# Substitutions in a minibinder against a bacterial globin

A tryptophan lies among phenylalanines at this site on a bacterial globin, flanked by proline-rich loops. The starting design was a helical minibinder of 92 residues. All structures and binding effects described here came from computation, and none was measured.

Target: MNKQFYVPPEGPPSIKPSQEIYSLMGEENIFKMLEDFYLELEKSPIRKMFPEDMREASKKSGAFFVFLCGGPPLYQERIGPPMMRKRHMAFQIDEEARQIWLNCFKEILLDAGRKYQFPMQHMPGFLNFLDKFSAWMVNCK

Starting binder: SFNNEMEKLSLEEIKKMNIDEIKEALIKFSDKEFDTLLQMWYFEGQIEELKKSGGDKELLRKHQRILKELIRIKNSYTRIVKDLKEELEKKQ

This is the structural model for those sequences.
């Protein structure tokens, strides 16, 4: 497998999710949302890009999203700096993988207001963040 | 506590790097840029909360000084990443 090394032309996303999401959703619902997202990833074609213990991976991702959405820096406190580019260099993340990842998230977000108390007025900004963040994570063509 | 020591890398040093060194540096400095941005977001939030509550004014000033320094550090990493990308394009 010899895909070309790629660095996106933009830097990390300059936008963030609404900082009200944490206070409106609550920490527990953010973790539940990410748990469901990782269950979708487990069924997807990109499963092998993720650790063997998907439940533990979902907890780390949930801690990260708690911070992104206006909560305390749980990921940084528990794990440290989120070295996203370094941690993902073991995997060839191309545009197809990014789209699968986005679609998995979008699937669990269809009913997020009911399932997680997600503040739906903030959904467009959240989806825009996911788009920009995942674009930054692409590392090959 | 969010402390961030700035790592420097000059354009002169970058031009002397081979392709593998540039790729390794791009990974490292892209992560430093993102981590610094997240620290900026944290302090922006803390400053906003202190202003709304009319809280500890000395803590507010301290956080504002930290945010100013983080902005400088983030801009430095943004430039380093840009210079690394440009040099990689020249060498590939």

Each mutant was made from the best design so far, called the reference, and compared with it. Substituted residues always belong to the binder.

## Met40Glu and Glu69Arg

The first mutant had glutamate in place of Met40 and arginine in place of Glu69, neither of which steadily touched the target. With these substitutions, predicted affinity rose, and the mutant became the reference. The new side chains made no steady contact either, leaving the gain unexplained.

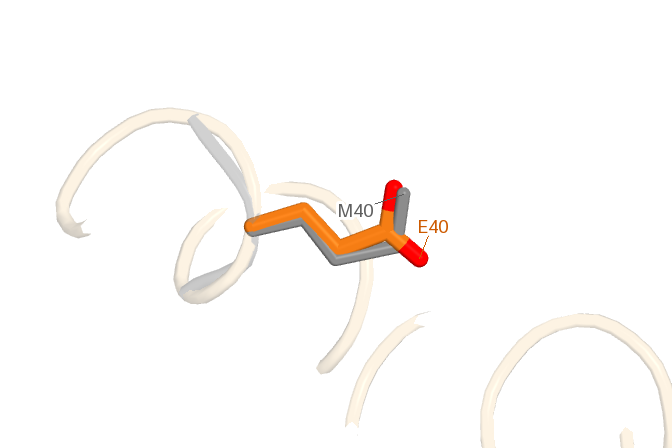
Glutamate in place of Met40, with the old side chain gray and the new one orange; target residues, blue in these close-ups, are too distant to appear. Each close-up shows one of several predicted models, with close polar atoms joined by dashes; the text goes by what most predictions agree on, which may be fewer bonds.

## Glu5Lys, Gln39Glu and Ser53Thr

Lysine replaced Glu5, glutamate Gln39 and threonine Ser53, all positions without steady target contact. So edited, the binder was expected to bind more strongly, and all three were carried forward. They stayed off the interface, but binder Asp35 gained a hydrogen bond to the target's Met83 backbone, Phe34 traded target Met84 for Pro13, and Leu37 left target Pro12. The benefit may have been indirect.

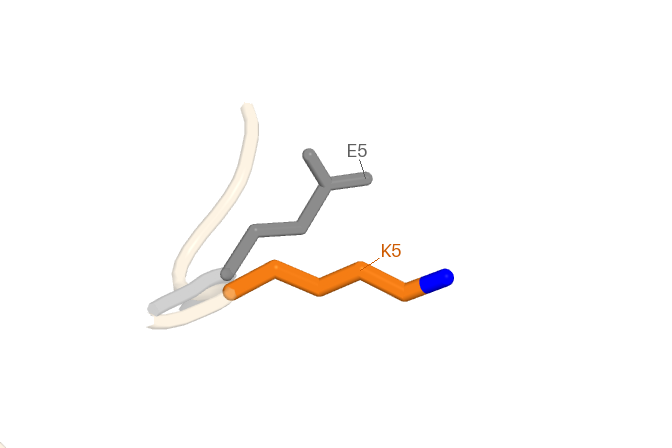
Lysine in place of Glu5, with no target residue close enough to draw.

## Glu33Ser and Trp41Leu

Serine replaced Glu33, which lay against target Pro12, and leucine replaced Trp41, which covered target Ile15, Lys16 and Leu68. Per the model, the pair probably lowered affinity sharply. No reliable bound arrangement emerged, so the cause was uncertain, though losing the broad indole ring was plausible.

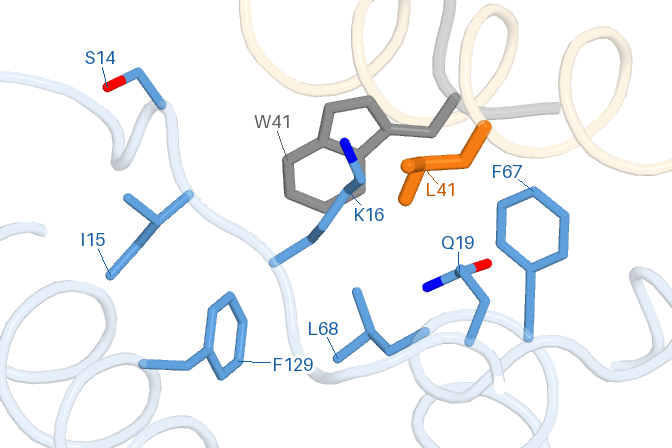
Leucine in place of Trp41, near target Ile15, Lys16 and Leu68.

## Leu38Tyr and Lys85Tyr

Tyrosine replaced both Leu38, which met target Phe64, Phe67 and Pro82, and Lys85, which touched target Val7 and hydrogen-bonded to the backbone of Pro8 and Pro9. With both tyrosines, computed affinity stayed about level, and the reference stood. Tyr38 kept leucine's partners and added target Gln76, while Tyr85 rested on target Tyr6 and Pro9. Both sites apparently had room for a ring, though opposing effects could have cancelled.

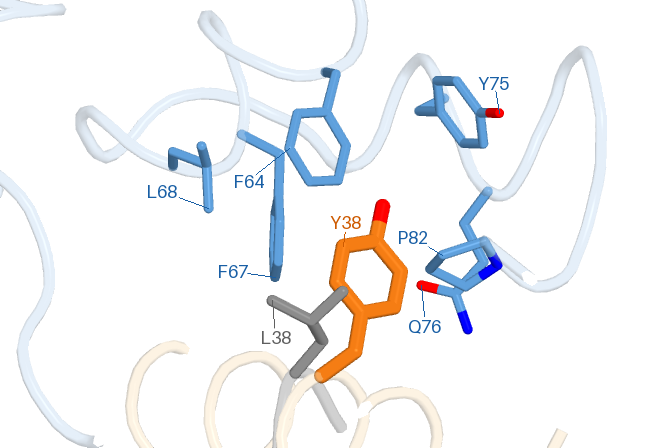
Tyrosine in place of Leu38, near target Phe64, Phe67, Gln76 and Pro82.

## Lys23Phe, Leu26Val and Phe34Val

Phenylalanine replaced Lys23, which touched target Phe5, and valine replaced Leu26, on target Phe5 and Val7. Valine also replaced Phe34, which sat among target Pro12, Pro13, Phe64, Phe133 and Trp136. This binder was predicted to bind far less strongly. Phe23 added target Val7 and Met89, but Val26 lost Phe5, and Val34 kept only Pro12 and Trp136. An underfilled aromatic pocket likely contributed.

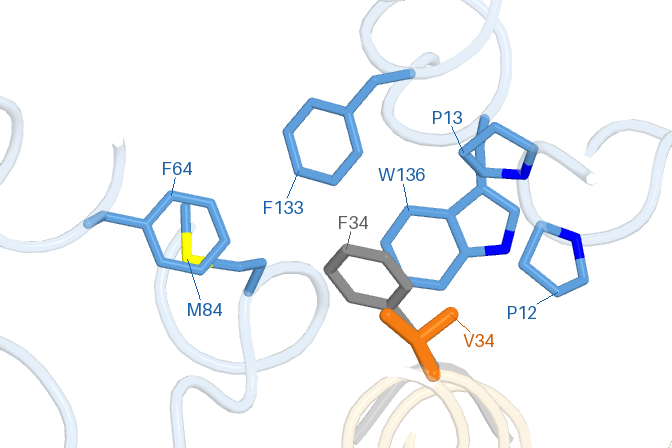
Valine in place of Phe34, near target Pro12, Phe64, Phe133 and Trp136.

## Leu38Ile

This mutant had isoleucine in place of Leu38, the residue against target Phe64, Phe67 and Pro82. Per the model, affinity probably changed little, and leucine was retained. Isoleucine met the same partners, suggesting that this hydrophobic patch accepted either branching pattern.

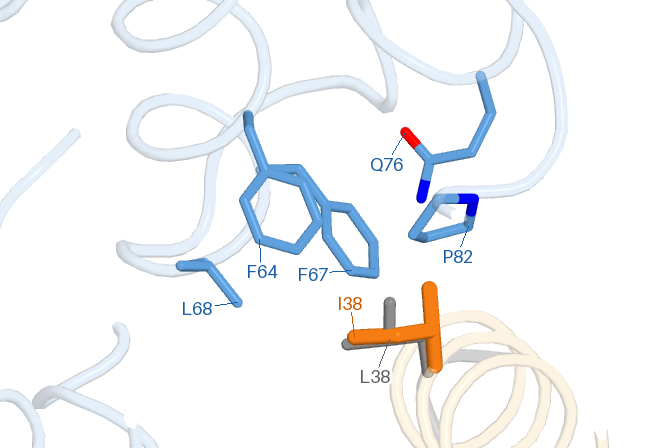
Isoleucine in place of Leu38, near target Phe64, Phe67 and Pro82.

## Leu26Met, Trp41Asp and Leu88His

Methionine replaced Leu26 and histidine replaced Leu88, both leucines having touched target Phe5. Aspartate replaced Trp41, on target Ile15, Lys16 and Leu68. With these substitutions, predicted affinity fell steeply. Neither Met26 nor His88 held Phe5, and Asp41 formed a salt bridge with Lys16 but lost Ile15 and Leu68. Binder Glu44 also lost its own bridge to Lys16. The new charge pair seemingly could not repay so much lost nonpolar packing.

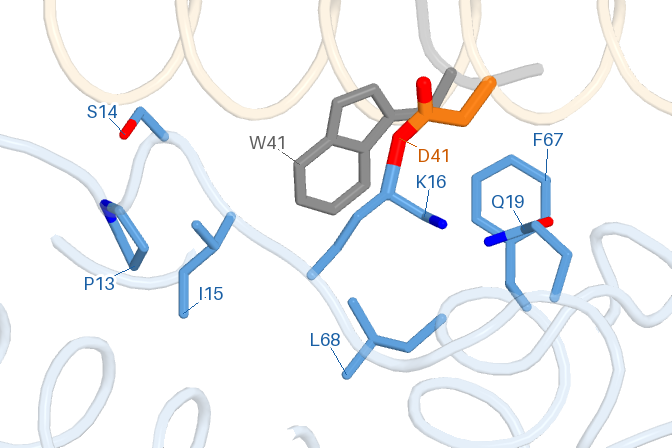
Aspartate in place of Trp41, near target Ile15, Lys16 and Leu68.

## Leu26Val, Ser30Gln and Leu37Lys

Valine replaced Leu26, on target Phe5 and Val7. Glutamine replaced Ser30, which grazed target Arg85 and Trp136, and lysine replaced Leu37, which brushed target Pro13 and Ser14. The edited binder was expected to bind much more weakly. Gln30 hydrogen-bonded to target Arg85 and Lys37 to the Pro13 backbone, while Val26 again missed Phe5. The new bonds, which compete with water, perhaps offered little in return.

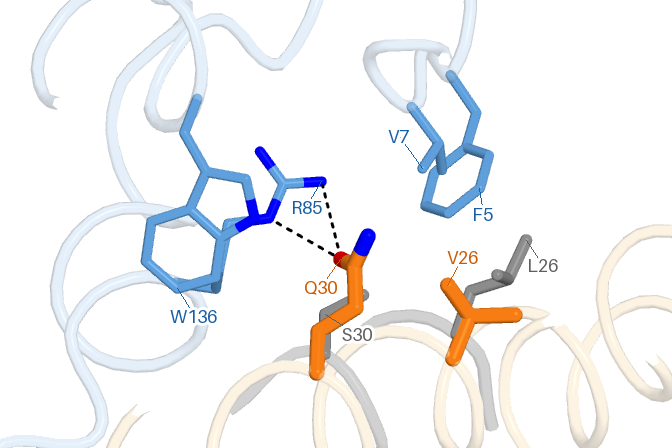
Glutamine in place of Ser30 and valine in place of Leu26, near target Phe5, Val7, Arg85 and Trp136.

## Ile27Trp and Glu44Trp

Tryptophan replaced both Ile27, which contacted target Phe5, Lys86 and Met89, and Glu44, the salt-bridge partner of target Lys16. Per the model, this probably reduced affinity greatly. Trp27 lost Lys86 while reaching target Arg85 and Asn139, and Trp44 lay against target Gln19 with no bridge. Excess bulk or the lost polar contact could have been responsible.

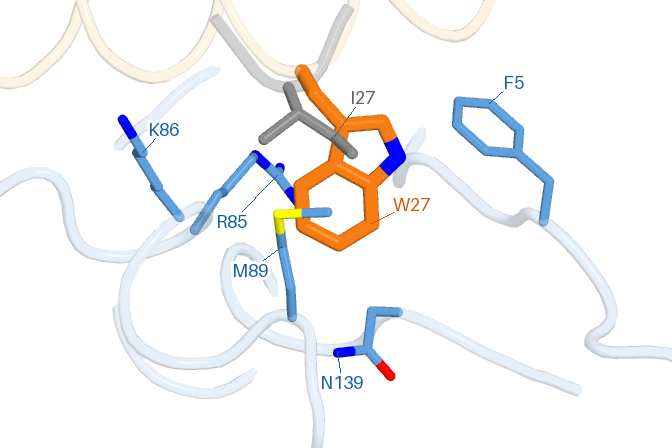
Tryptophan in place of Ile27, near target Phe5, Arg85, Met89 and Asn139.

## Asp31Glu and Asp35Gly

Glutamate replaced Asp31, which hydrogen-bonded to the target backbone at Met84, Arg85 and Lys86. Glycine replaced Asp35, which touched target Pro82 and bonded to the Met83 backbone. With this pair, modelled affinity dropped far below the reference. Glu31 kept the backbone bonds, whereas Gly35 made no steady contact. Glycine may also have loosened the helix, although strain from the longer glutamate could not be excluded.

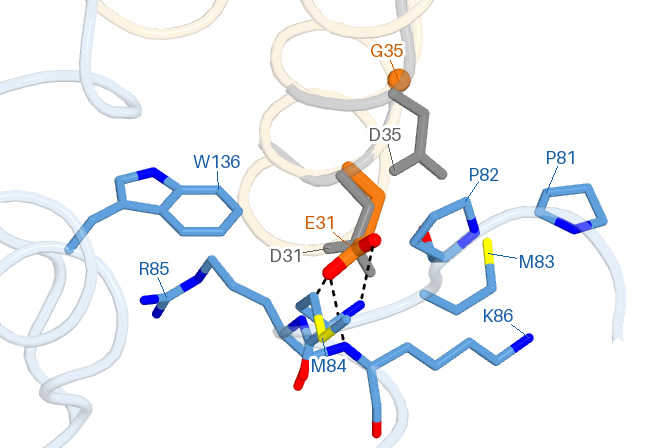
Glutamate in place of Asp31 and glycine in place of Asp35, beside target Pro82 through Lys86.

## Trp41Glu and Tyr42Phe

Glutamate replaced Trp41, on target Ile15, Lys16 and Leu68, and phenylalanine replaced Tyr42, on target Phe67 and Pro73. So changed, the binder was predicted to bind far less strongly. Phe42 kept tyrosine's partners, while Glu41 bridged to Lys16 but lost Ile15 and Leu68. As with aspartate, a charge seemed a poor exchange for tryptophan's nonpolar surface.

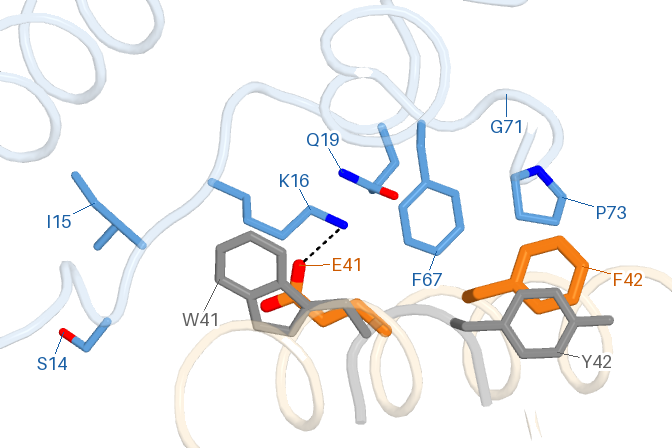
Glutamate in place of Trp41 and phenylalanine in place of Tyr42, near target Ile15, Lys16, Phe67 and Pro73.

## Lys85Leu

This mutant had leucine in place of Lys85, the third-helix residue that touched target Val7 and bonded to the backbone of Pro8 and Pro9. Per the model, it probably boosted affinity, and it became the reference. Leu85 rested on Pro9, binder Ser30 gained a hydrogen bond to target Arg85, and Leu37 regained target Pro12. Tyrosine had also reached Pro9, with no net gain in its double mutant, so leucine's compact shape may have suited this loop.

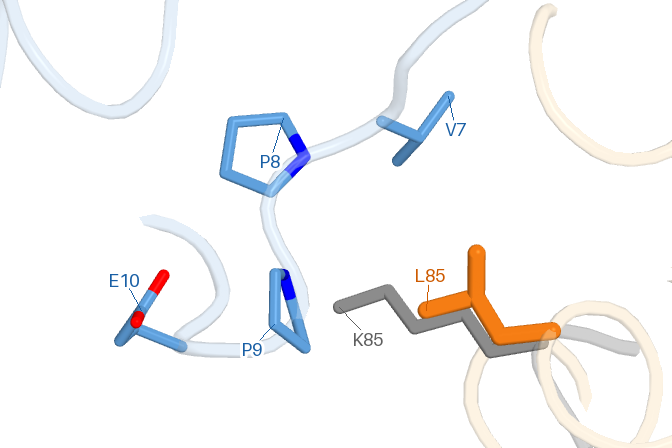
Leucine in place of Lys85, beside target Val7, Pro8, Pro9 and Glu10.

## Glu40Arg and Gln46Lys

Arginine replaced Glu40 and lysine replaced Gln46, both without steady target contact. With these substitutions, predicted affinity stayed about where it was, and neither was kept. Both remained off the interface, although binder Trp41 lost a contact with target Phe129. Charge here appeared to matter little.

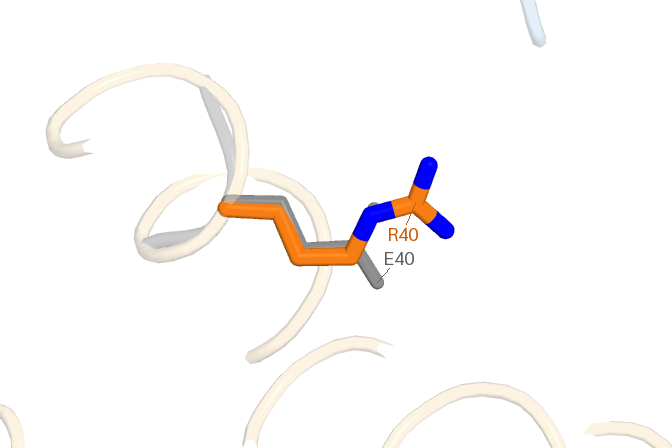
Arginine in place of Glu40, with no target residue close enough to draw.

## Glu44Asp

Aspartate went in place of Glu44, which formed the salt bridge with target Lys16. This binder was expected to bind about as strongly, and the reference stood. The bridge survived, presumably because the flexible lysine accommodated a shorter partner.

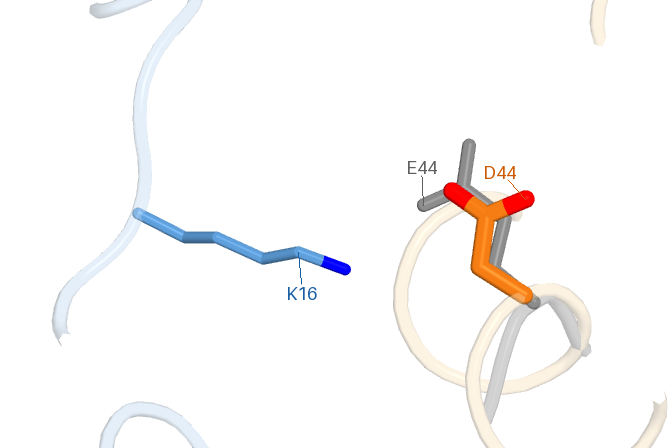
Aspartate in place of Glu44, beside target Lys16.

## Phe34Leu, Asp35Glu and Leu38Pro

Leucine replaced Phe34 in the target's aromatic pocket, glutamate replaced Asp35 at the target's Met83 backbone, and proline replaced Leu38, on target Phe64, Phe67 and Pro82. Per the model, affinity probably fell heavily. Leu34 lost target Pro13, Phe64 and Phe133, Glu35 only skimmed target Pro81, and Pro38 left Phe64 and Pro82 for Pro73 and Gln76. Proline may also have distorted the helix, but the three effects could not be separated.

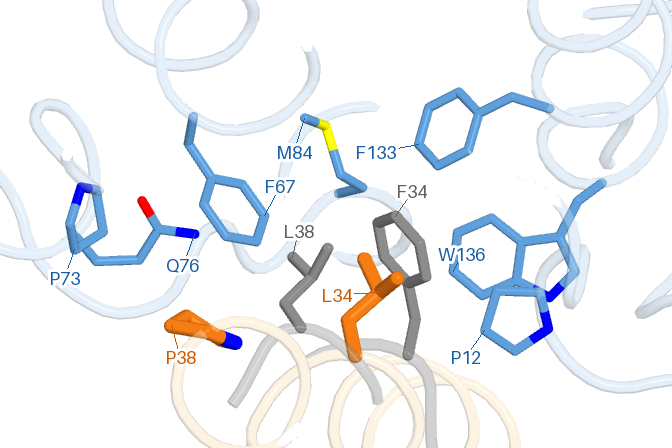
Leucine in place of Phe34 and proline in place of Leu38, near target Pro12, Phe67, Pro73 and Trp136.

## Glu44Gln

Glutamine went in place of Glu44, the partner of target Lys16. With glutamine, computed affinity held roughly steady, and glutamate was retained. A hydrogen bond took over from the salt bridge, suggesting that a neutral polar partner sufficed.

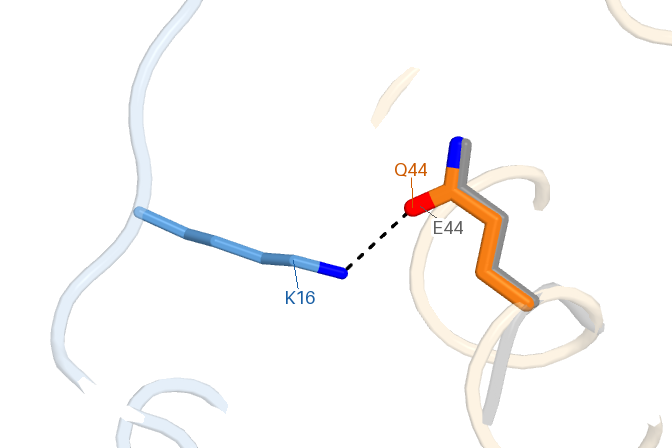
Glutamine in place of Glu44, beside target Lys16.

## Asp31Pro

This mutant had proline in place of Asp31, which touched target Met83 and Arg85 and bonded to the backbone from Met84 to Lys86. It was predicted to bind far less strongly. Pro31 only grazed target Arg85, and binder Ile27 and Ser30 lost packing there too. Proline has no side-chain acceptor for backbone amides and disrupts helices, and both defects probably counted.

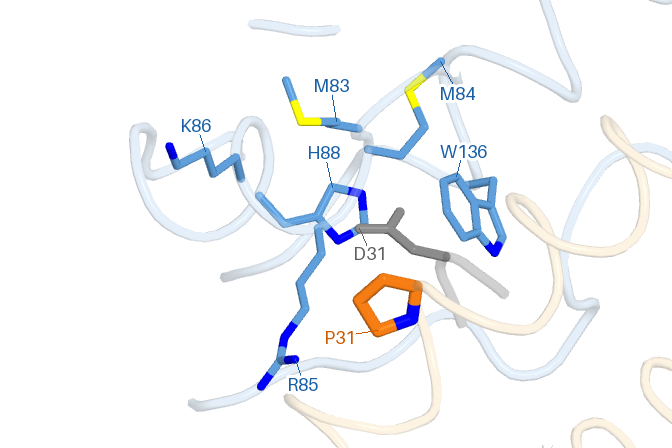
Proline in place of Asp31, near target Met83, Met84, Arg85 and Lys86.

## Tyr42Phe and Glu44Gln

Phenylalanine replaced Tyr42, on target Phe67 and Pro73, and glutamine replaced Glu44, paired with target Lys16. Per the model, the pair probably left affinity about unchanged, and it was not adopted. Phe42 kept its partners and Gln44 hydrogen-bonded to Lys16, while binder Gln92 lost a bond to target Gln4. The tyrosine hydroxyl seemed dispensable, which pointed to Trp41Glu as the cause of the earlier loss.

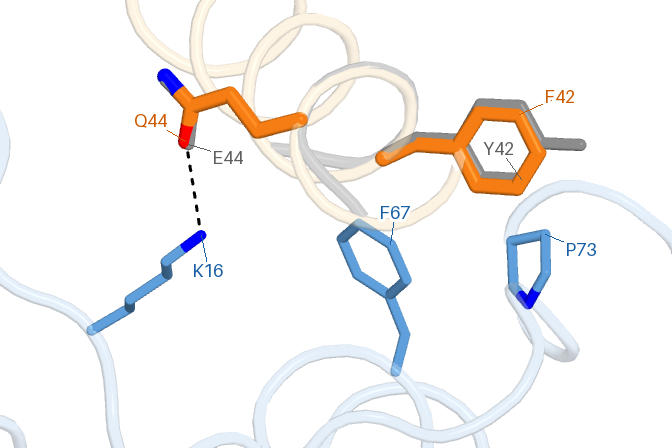
Phenylalanine in place of Tyr42 and glutamine in place of Glu44, near target Lys16, Phe67 and Pro73.

## The overall best design

The Lys85Leu mutant was the best, with a confidently modelled interface and far stronger predicted binding than the start. It also carried Glu5Lys, Gln39Glu, Met40Glu, Ser53Thr and Glu69Arg.

Final binder: SFNNKMEKLSLEEIKKMNIDEIKEALIKFSDKEFDTLLEEWYFEGQIEELKKTGGDKELLRKHQRILKRLIRIKNSYTRIVKDLLEELEKKQ

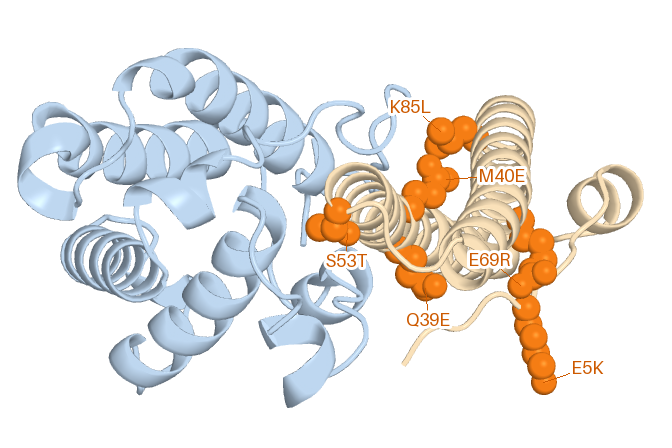
The final complex, with the target pale blue, the binder pale orange and side chains that differ from the start as orange spheres.

## What the predictions favored

The predictions favored a binder whose second helix carried most of the interface. Large aromatics suited two positions: Phe34 against target Phe64, Phe133 and Trp136, and Trp41 over target Ile15, Lys16 and Leu68. Asp31 and Asp35 anchored the target backbone from Met83 to Lys86, while Leu26, Ile27 and Leu88 gathered around target Phe5. Among these, only Asp31 was changed alone, so support for the rest came from combined substitutions.

Leucine was preferred to lysine at binder position 85, against target Pro9. Position 38 accepted leucine, isoleucine or apparently tyrosine, position 42 either tyrosine or phenylalanine, and position 44 an acid or amide facing target Lys16. Changes outside the interface sometimes helped, for unclear reasons.

The predictions argued against shrinking binder Phe34 or Trp41, trading nonpolar packing for charged or polar contacts, placing tryptophans at 27 and 44 together, and putting proline or glycine into the binding helix.